Engineer: The target is a ThiI AANH domain-containing protein from a Candidatus Diapherotrites archaeon, possibly just one domain of it. Its sequence is: MKLLLLISGGIDSPVAGALALEKKHALSAIHFHNHPFTDSANKEKAISAVEILVRKFKKPINLYIINHGKSLVEIAKNCDRKLNCVLCRRMMLRVSEKIAELENCSALLTGESLAQVASQTLWNLQAEHSATKMQIVRPLLGLDKLEIERLGRDFGTFDNSIRPALCCNIVPSQPSTHSRIEQVEAEEKKMNLQEIVQNSLNSKELLQIKP

The starting design is a 76-residue minibinder: MTEELIEEIKEAINFHYDVMDEPITLFSIYVDDRIVLDAERLPDGIVRIYDGDKIILEVKRDEDGELIVIKNNLKQ

The two are predicted to dock like this:
């Protein structure tokens, strides 16, 4: 089948992509660039990660780069700061669903795992997923950090992933670990979601990465 | 309703097995546009289904590859 990989410059998402390619699935990819809240290093690492996957598995991948900065501004401006990560992730999933439709993907693919970051709780993952009707495949969810790092070394993505990059600087000091869907939806009513999604889609840049 | 939801959950679990063999993943199941469920596959092969912090269903793949219900809390 064909999956849309949510790719970042971290360790986890390239490993998730490699596992799907090893199982003979096809990929397209999407990267959310948080300009101006992060530098270009995370975007460069994400592009390099896709290049590594294309070279290793000898299959082309369409990579979409989305400017997510406007979504972050709207969330920070209008919403409860404790919910920023969940709200941000829900917007990413809405945009990803539209790109998945464009690319004829059957599901979304992410490198999420439990409790590696404060926002990756079961409650937050449920609240995030409620933003899309698509299945989300999370092959790393039950793996620990050492297992994921070993896979990254085996697939050849690890050295690229550990290169330095700045994180998003709007992450709250005390993010929610138990986001309730009703609270999240109430915050979203403070924004024009359709307009934000459309603005993000209008920012898309396509990179056709070939062997 | 309840049996329809269980069958939708099983179909979603089988979808993830077809993708990754034995993945631990989250699923979206739309029932009355309000129901989004989390799924967790435990080390022993049980797939635990959450509605928020509540376990509502546990299933396991039998010897023939069929998903059987081993715990059903949907009536509570």
């Amino acid at each position: 089948m064909k999956l849309l990989l949510l790719i970042s410059g971290g360790i986890d998402s390239p490993v998730a992509g490699a596992l799907a390619l090893e199982k003979k699935h096809a990929l397209s990819a999407i990267h959310f660039h948080n300009h101006p809240f992060t530098d270009s290093a995370n975007k460069e690492k994400a592009i390099s990660a896709v290049e590594i996957l294309v070279r290793k598995f000898k299959k082309p991948i369409n990579l979409y780069i989305i400017n997510h900065g406007k979504s972050l501004v709207e969330i920070a401006k209008n919403c409860d700061r404790k919910l920023n990560c969940v709200l941000c992730r829900r917007m990413m999933l809405r945009v990803s669903e539209k790109i998945a439709e464009l690319e004829n993907c059957s599901a979304l693919l992410t490198g999420e795992s439990l409790a590696q970051v404060a926002s990756q709780t079961l409650w937050n993952l449920q609240a995030e997923h409620s933003a899309t009707k698509m299945q989300i495949v999370r092959p790393l969810l039950g793996l620990d950090k050492l297992e994921i790092e070993r896979l990254g070394r085996d697939f050849g993505t690890f050295d690229n992933s550990i290169r330095p990059a700045l994180c998003c600087n709007i992450v709250p000091s005390q993010p929610s670990t138990h986001s309730r869907i009703e609270q999240v939806e109430a915050e979203e009513k403070k924004m024009n979601l359709q307009e934000i999604v459309q603005n993000s889609l209008n920012s898309k840049e396509l990179l056709q990465i070939k062997p | 309703m309840t049996e329809e939801l269980i069958e939708e959950i099983k179909e979603a679990i089988n979808f993830h097995y077809d993708v990754m063999d034995e993945p631990i993943t989250l699923f979206s199941i739309y029932v009355d546009d309000r129901i989004v469920l989390d799924a967790e596959r435990l080390p022993d092969g049980i797939v635990r289904i959450y509605d928020g912090d509540k376990i509502i269903l546990e299933v396991k793949r039998d010897e023939d590859g069929e998903l059987i219900v081993i715990k059903n809390n949907l009536k509570q």

Where does it sit?

Analyst: Across the target's Met1, the helix bearing Leu19 and Lys23, the helical stretch from Leu122 to Ser130, and the following loop through Gly142. The binder faces these mainly with its first helix and first two strands. All structures and outcomes here are computed, so every effect on binding is a prediction.

Engineer: With the starting design as the template, what about Phe15 to Ala, Thr25 to Lys and Tyr30 to Phe?

Analyst: That variant underperforms badly in silico, with no reliable placement on the target. In the template, helix residue Phe15 packs against the target's Met1, Ser106, Ala107 and Gln135, strand residue Tyr30 rests on the target's Thr132 and Lys133, and loop residue Thr25 has no lasting contact. Losing the Phe15 ring is a plausible cause, but no swap is isolated.

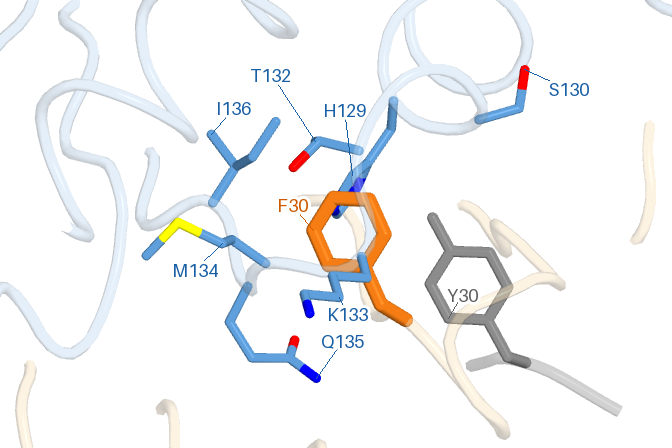
Tyr30 to Phe, overlaid on the earlier pose near the target's Thr132 and Lys133, with the old side chain gray, the new one orange and target residues blue. Throughout, dashed lines are the polar contacts of just the one model drawn; only those that persist from model to model count as bonds in the text.

Engineer: And Tyr50 to Arg with Asp51 to Gly?

Analyst: It performs about the same in silico, so the template stays. Neither of these third-strand positions holds a steady target contact before or after, which may explain the tolerance.

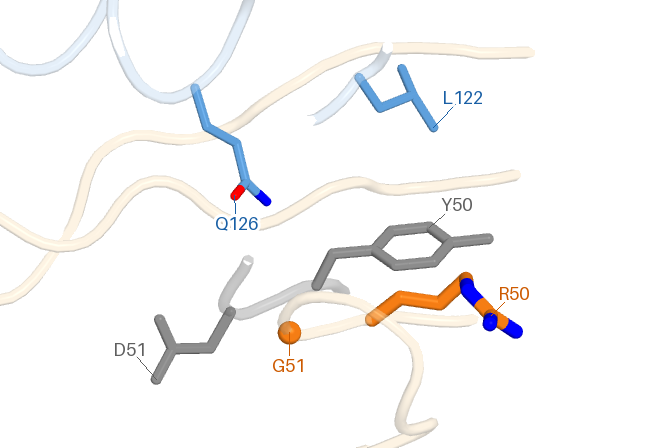
Tyr50 to Arg and Asp51 to Gly, with the target's Leu122 and Gln126.

Engineer: What does Asp53 to Thr do?

Analyst: It underperforms in silico, and its position on the target becomes uncertain. Asp53 only grazes the target's Trp123, so contacts explain little. Aspartate often stabilizes turns, and branched threonine may suit this loop less well.

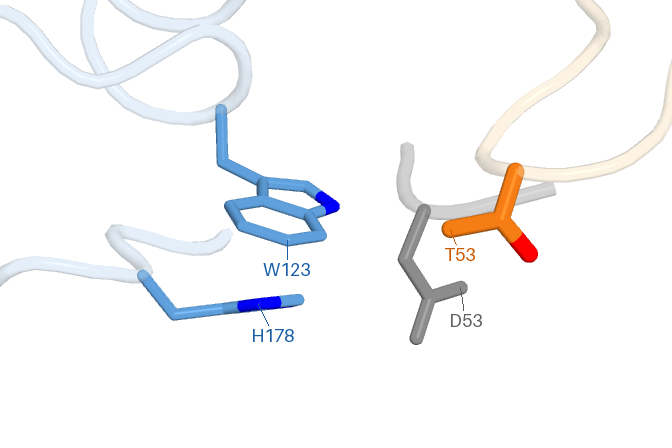
Asp53 to Thr, with the target's Trp123 and His178.

Engineer: Suppose we combine Met20 to Ser, Asp21 to Thr and Tyr30 to Lys.

Analyst: The variant is level with the template in silico and is not kept. At position 20, in the helix, packing on the target's Leu19, Ala20, Val137 and Pro139 gives way to a backbone hydrogen bond with its Lys23. Loop position 21 loses its salt bridge to that lysine. Meanwhile, Lys30 hydrogen-bonds to the target backbone at His129 and Thr132 and adds a backbone bond with Gln135. Gains and losses may cancel.

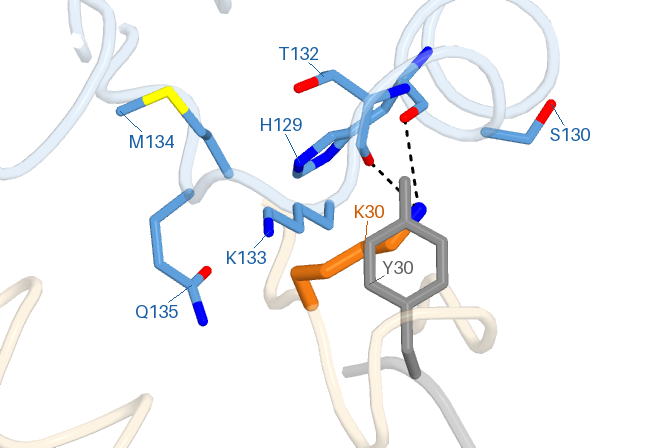
Tyr30 to Lys, with the old binder overlaid on the new pose, near the target's His129, Thr132 and Gln135.

Engineer: How about Asp38 to Asn and Tyr50 to Phe?

Analyst: This pair outperforms in silico and becomes the template. Asp38, on the second strand, packed on the target's Gln126, while Asn38 just brushes that residue and Leu122. Phe50, like the tyrosine, has no steady contact, though the binder's Asp21 now packs on the target's Lys23. Shedding a charge and a hydroxyl near a leucine may help, but the contacts don't settle it.

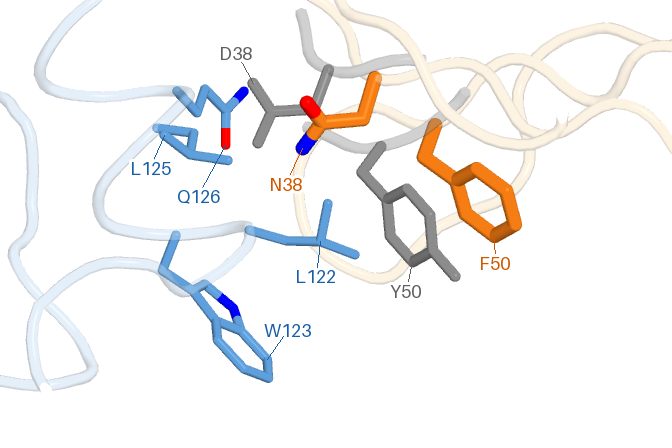
Asp38 to Asn and Tyr50 to Phe, with the target's Leu122, Trp123, Leu125 and Gln126.

Engineer: What happens with His16 to Tyr and Ser28 to Gly?

Analyst: They underperform in silico, leaving no trustworthy model of the complex. In the template, helix residue His16 lies against the target's Val137, and first-strand Ser28 hydrogen-bonds to the target's His129 and Arg138. Glycine has no hydroxyl and tends to loosen strands, while tyrosine needs more room than histidine. Either could be responsible.

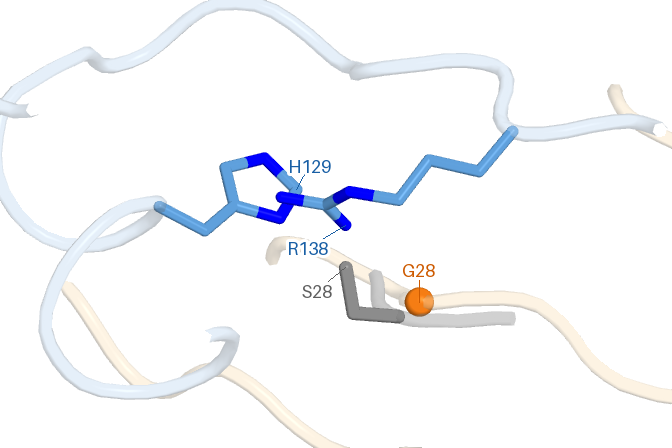
Ser28 to Gly, with the target's His129 and Arg138.

Engineer: And Val19 to Ile with Ser28 to Thr?

Analyst: That is roughly a tie in silico, and the template is unchanged. Ile19, in the helix, keeps valine's packing on the target's Met1 and Val137 and its backbone bond with His25, and adds packing on Leu3 and His25. Thr28 still has a hydroxyl, preserving the bonds to the target's His129 and Arg138, and also packs on Leu125 and His129. The extra contact brings no net gain.

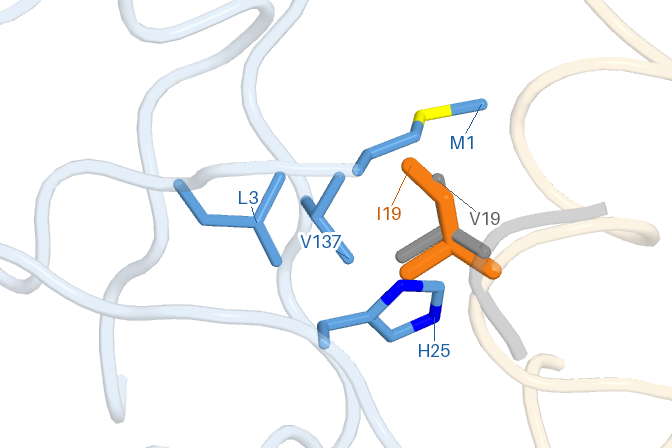
Val19 to Ile, with the target's Met1, Leu3, His25 and Val137.

Engineer: What about Ala12 to Phe?

Analyst: It underperforms by a wide margin in silico, and no convincing binding arrangement emerges. Ala12, in the helix, makes only glancing contact with the target's Gln135. A ring there probably crowds the target or the binder's own fold.

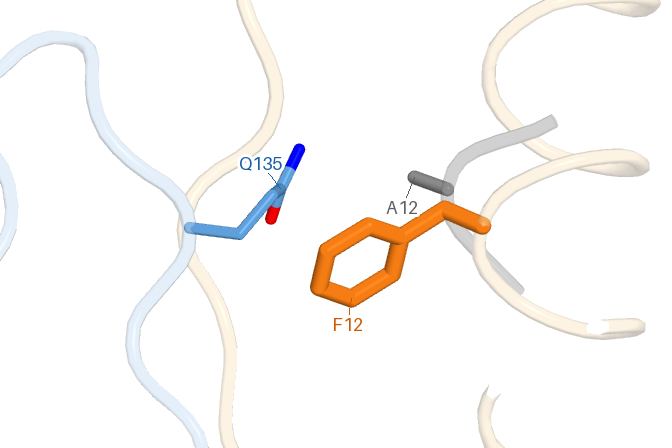
Ala12 to Phe, overlaid on the earlier pose beside the target's Gln135.

Engineer: And Ile29 to Phe?

Analyst: Phe29 outperforms in silico and joins the template. Both side chains at this first-strand position only skim the target's His129 and Gln135. Elsewhere, the binder's Phe50 gains packing on the target's Leu122, while Tyr30 loses it on the target's Thr132. The benefit looks indirect, perhaps through a change in how the binder's sheet sits.

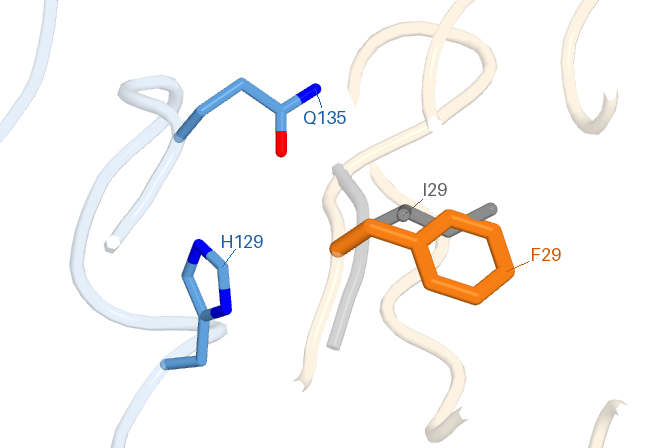
Ile29 to Phe, with the target's His129 and Gln135.

Engineer: How do Met20 to Ala, Thr25 to Val and Asn38 to Phe fare together?

Analyst: They underperform severely in silico, without a dependable docked structure. In the template, Met20 packs on the target's Leu19 and Pro139, Thr25 grazes its Gly142, and Asn38 now packs on its Leu122 and hydrogen-bonds to that backbone. Phenylalanine's side chain cannot make that bond. Since an earlier variant tolerated a small residue at 20, Phe38 is a reasonable suspect, though unproven.

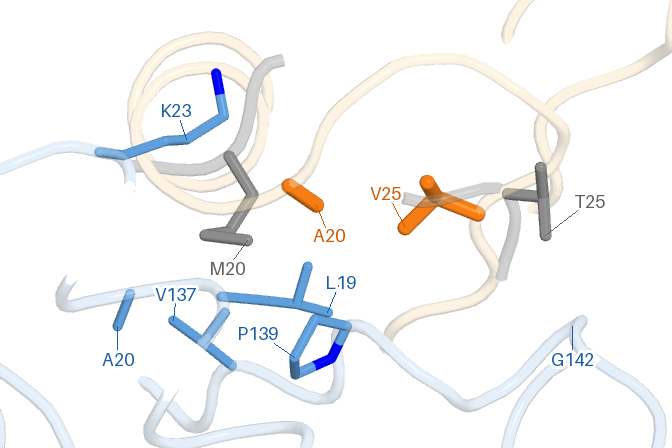
Met20 to Ala and Thr25 to Val, with the target's Leu19, Pro139 and Gly142.

Engineer: What about His16 to Asn with Val19 to Ile?

Analyst: In silico, the variant underperforms heavily. His16 packed on the target's Val137, whereas the smaller Asn16 finds no steady partner. Ile19 keeps valine's contacts and reaches the target's Leu3, but the binder's Phe50 comes off the target's Leu122. Losing the histidine ring may matter, though both swaps could contribute.

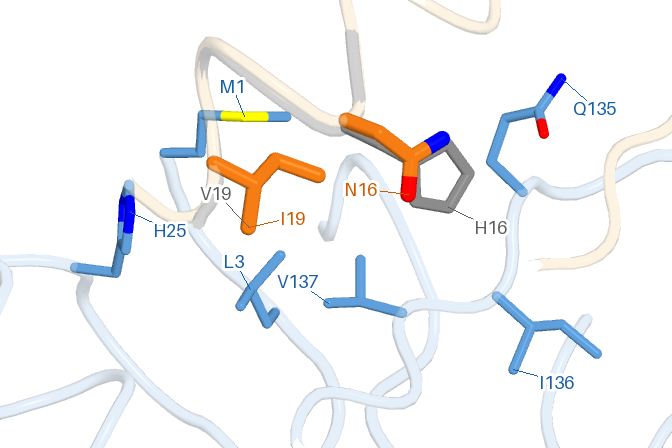
Val19 to Ile and His16 to Asn, with the target's Met1, Leu3, His25 and Val137.

Engineer: Then what does Val19 to Ile do alone?

Analyst: It underperforms in silico, though less than with Asn16, suggesting that swap carried its own cost. Ile19 retains the contacts with the target's Met1, Val137 and His25, and packs on His25 too. Valine seems to fit this template better, although no lost contact shows why.

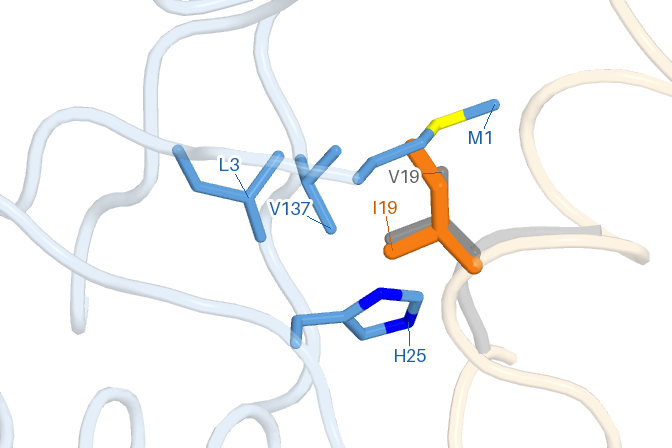
Val19 to Ile alone, with the target's Met1, Leu3, His25 and Val137.

Engineer: Consider Ile24 to Pro, Tyr30 to Arg and Glu40 to Leu.

Analyst: The trio outperforms by a large margin in silico and becomes the template. Arg30 keeps tyrosine's packing on the target's Lys133 and backbone bond with Gln135, and adds hydrogen bonds to the backbone of Ser130 and Thr132. A long, positive side chain suits carbonyls exposed at a helix end. Loop position 24 moves from the target's Pro139 to Leu141, which the binder's Leu26 leaves, along with Leu114. Second-strand position 40 has no steady contact either way.

In the binder's helix, His16 gains a hydrogen bond to the target's Gln135, Val19 reaches its Leu3, and Met20 its Ala20. Arg30 is an appealing explanation, but the three swaps share the credit.

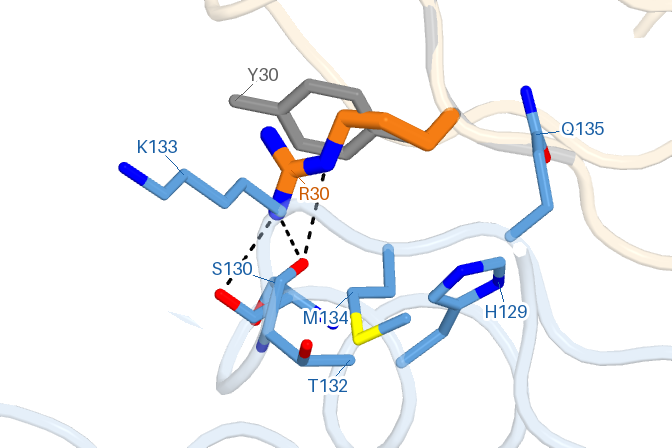
Tyr30 to Arg, with the target's Ser130, Thr132, Lys133 and Gln135.

Engineer: What about Phe15 to Leu with Val19 to Ile?

Analyst: That underperforms sharply in silico. Leu15 holds the target's Met1 and Gln135 but no longer reaches Ala107, and Ile19 contacts the same residues as valine. The binder also loses His16's bond to the target's Gln135, Met20's packing on Ala20 and Leu26's on Leu125. The aromatic ring may seat the helix better, though Ile19 could share the blame.

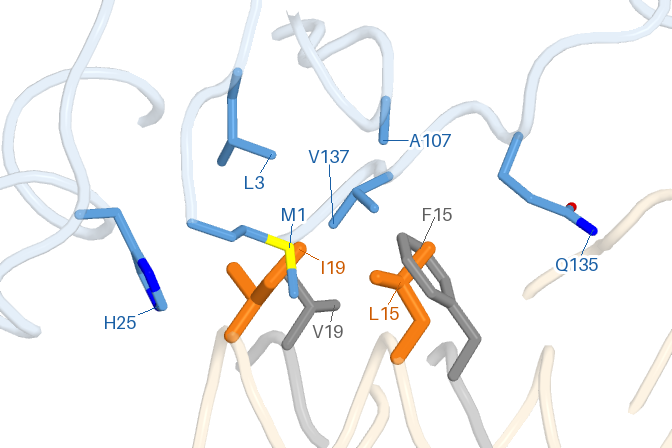
Val19 to Ile and Phe15 to Leu, with the target's Met1, His25, Ala107 and Gln135.

Engineer: And Val19 to Ile with Leu26 to Gly?

Analyst: This variant underperforms greatly in silico. First-strand Leu26 packed on the target's Leu122 and Leu125, while glycine merely skirts Arg138, Pro139 and Leu141. Ile19 adds no new partners, and His16's bond to the target's Gln135 disappears. Stripping away hydrophobic contact probably hurts, though the swap is not isolated.

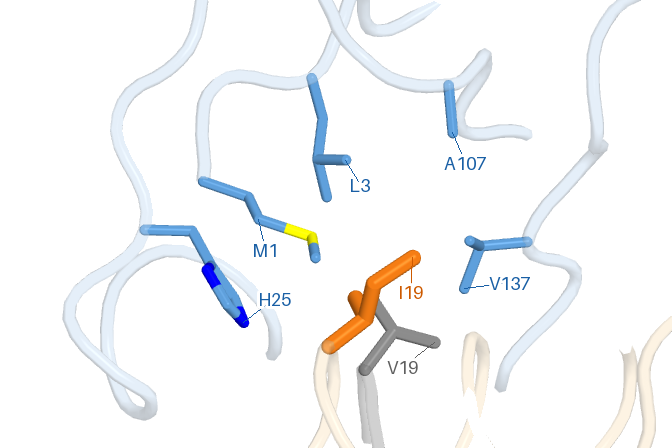
Val19 to Ile, with the target's Met1, Leu3, His25, Ala107 and Val137.

Engineer: What does Pro23 to Met do?

Analyst: It underperforms drastically in silico, although neither residue at this loop position steadily touches the target. Val19 loses packing on the target's Leu3 and His25, Met20 shifts from the target's Ala20 toward Val137, and His16 and Leu26 settle on its Val137 and Leu141, respectively. Proline's rigidity may hold the helix and first strand in register.

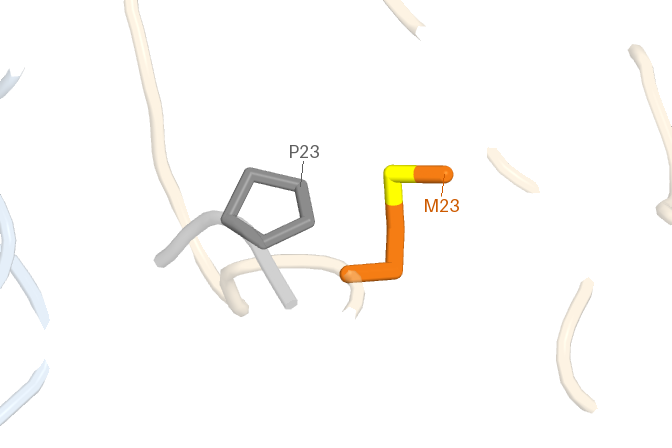
Pro23 to Met, with no target residue near enough to be drawn.

Engineer: Which design comes out best overall?

Analyst: The template carrying Pro24, Phe29, Arg30, Asn38, Leu40 and Phe50. It far outperforms the start in silico, with a confidently modelled interface: MTEELIEEIKEAINFHYDVMDEPPTLFSFRVDDRIVLNALRLPDGIVRIFDGDKIILEVKRDEDGELIVIKNNLKQ

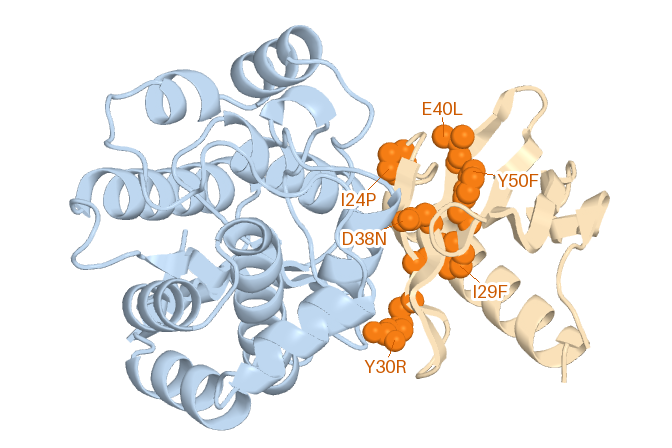
The whole final complex, with the target pale blue, the binder pale orange and side chains that differ from the start as orange spheres.

Engineer: So what does this target want from a binder?

Analyst: On the helix, the predictions favor aromatic Phe15 against the target's Met1 and Ala107, His16 bonding to Gln135, and compact Val19 among Met1, Leu3, His25 and Val137. Met20 and Asp21 meet the target's Lys23 but appear more replaceable.

On the sheet, they favor hydrophobic Leu26 and Phe50 near the target's Leu122, a small hydroxyl side chain at 28 for His129 and Arg138, and Arg30 and Asn38 bonding to the target's backbone. Val36 anchors the second strand at the target's Gln126, and Phe29 and Pro23 seem to help indirectly.

They disfavor a large ring at 12, isoleucine at 19, methionine at 23 and threonine at 53. Less certainly, since those swaps came in groups, they argue against shrinking 15, replacing His16, and placing glycine at 26 or 28 or phenylalanine at 38.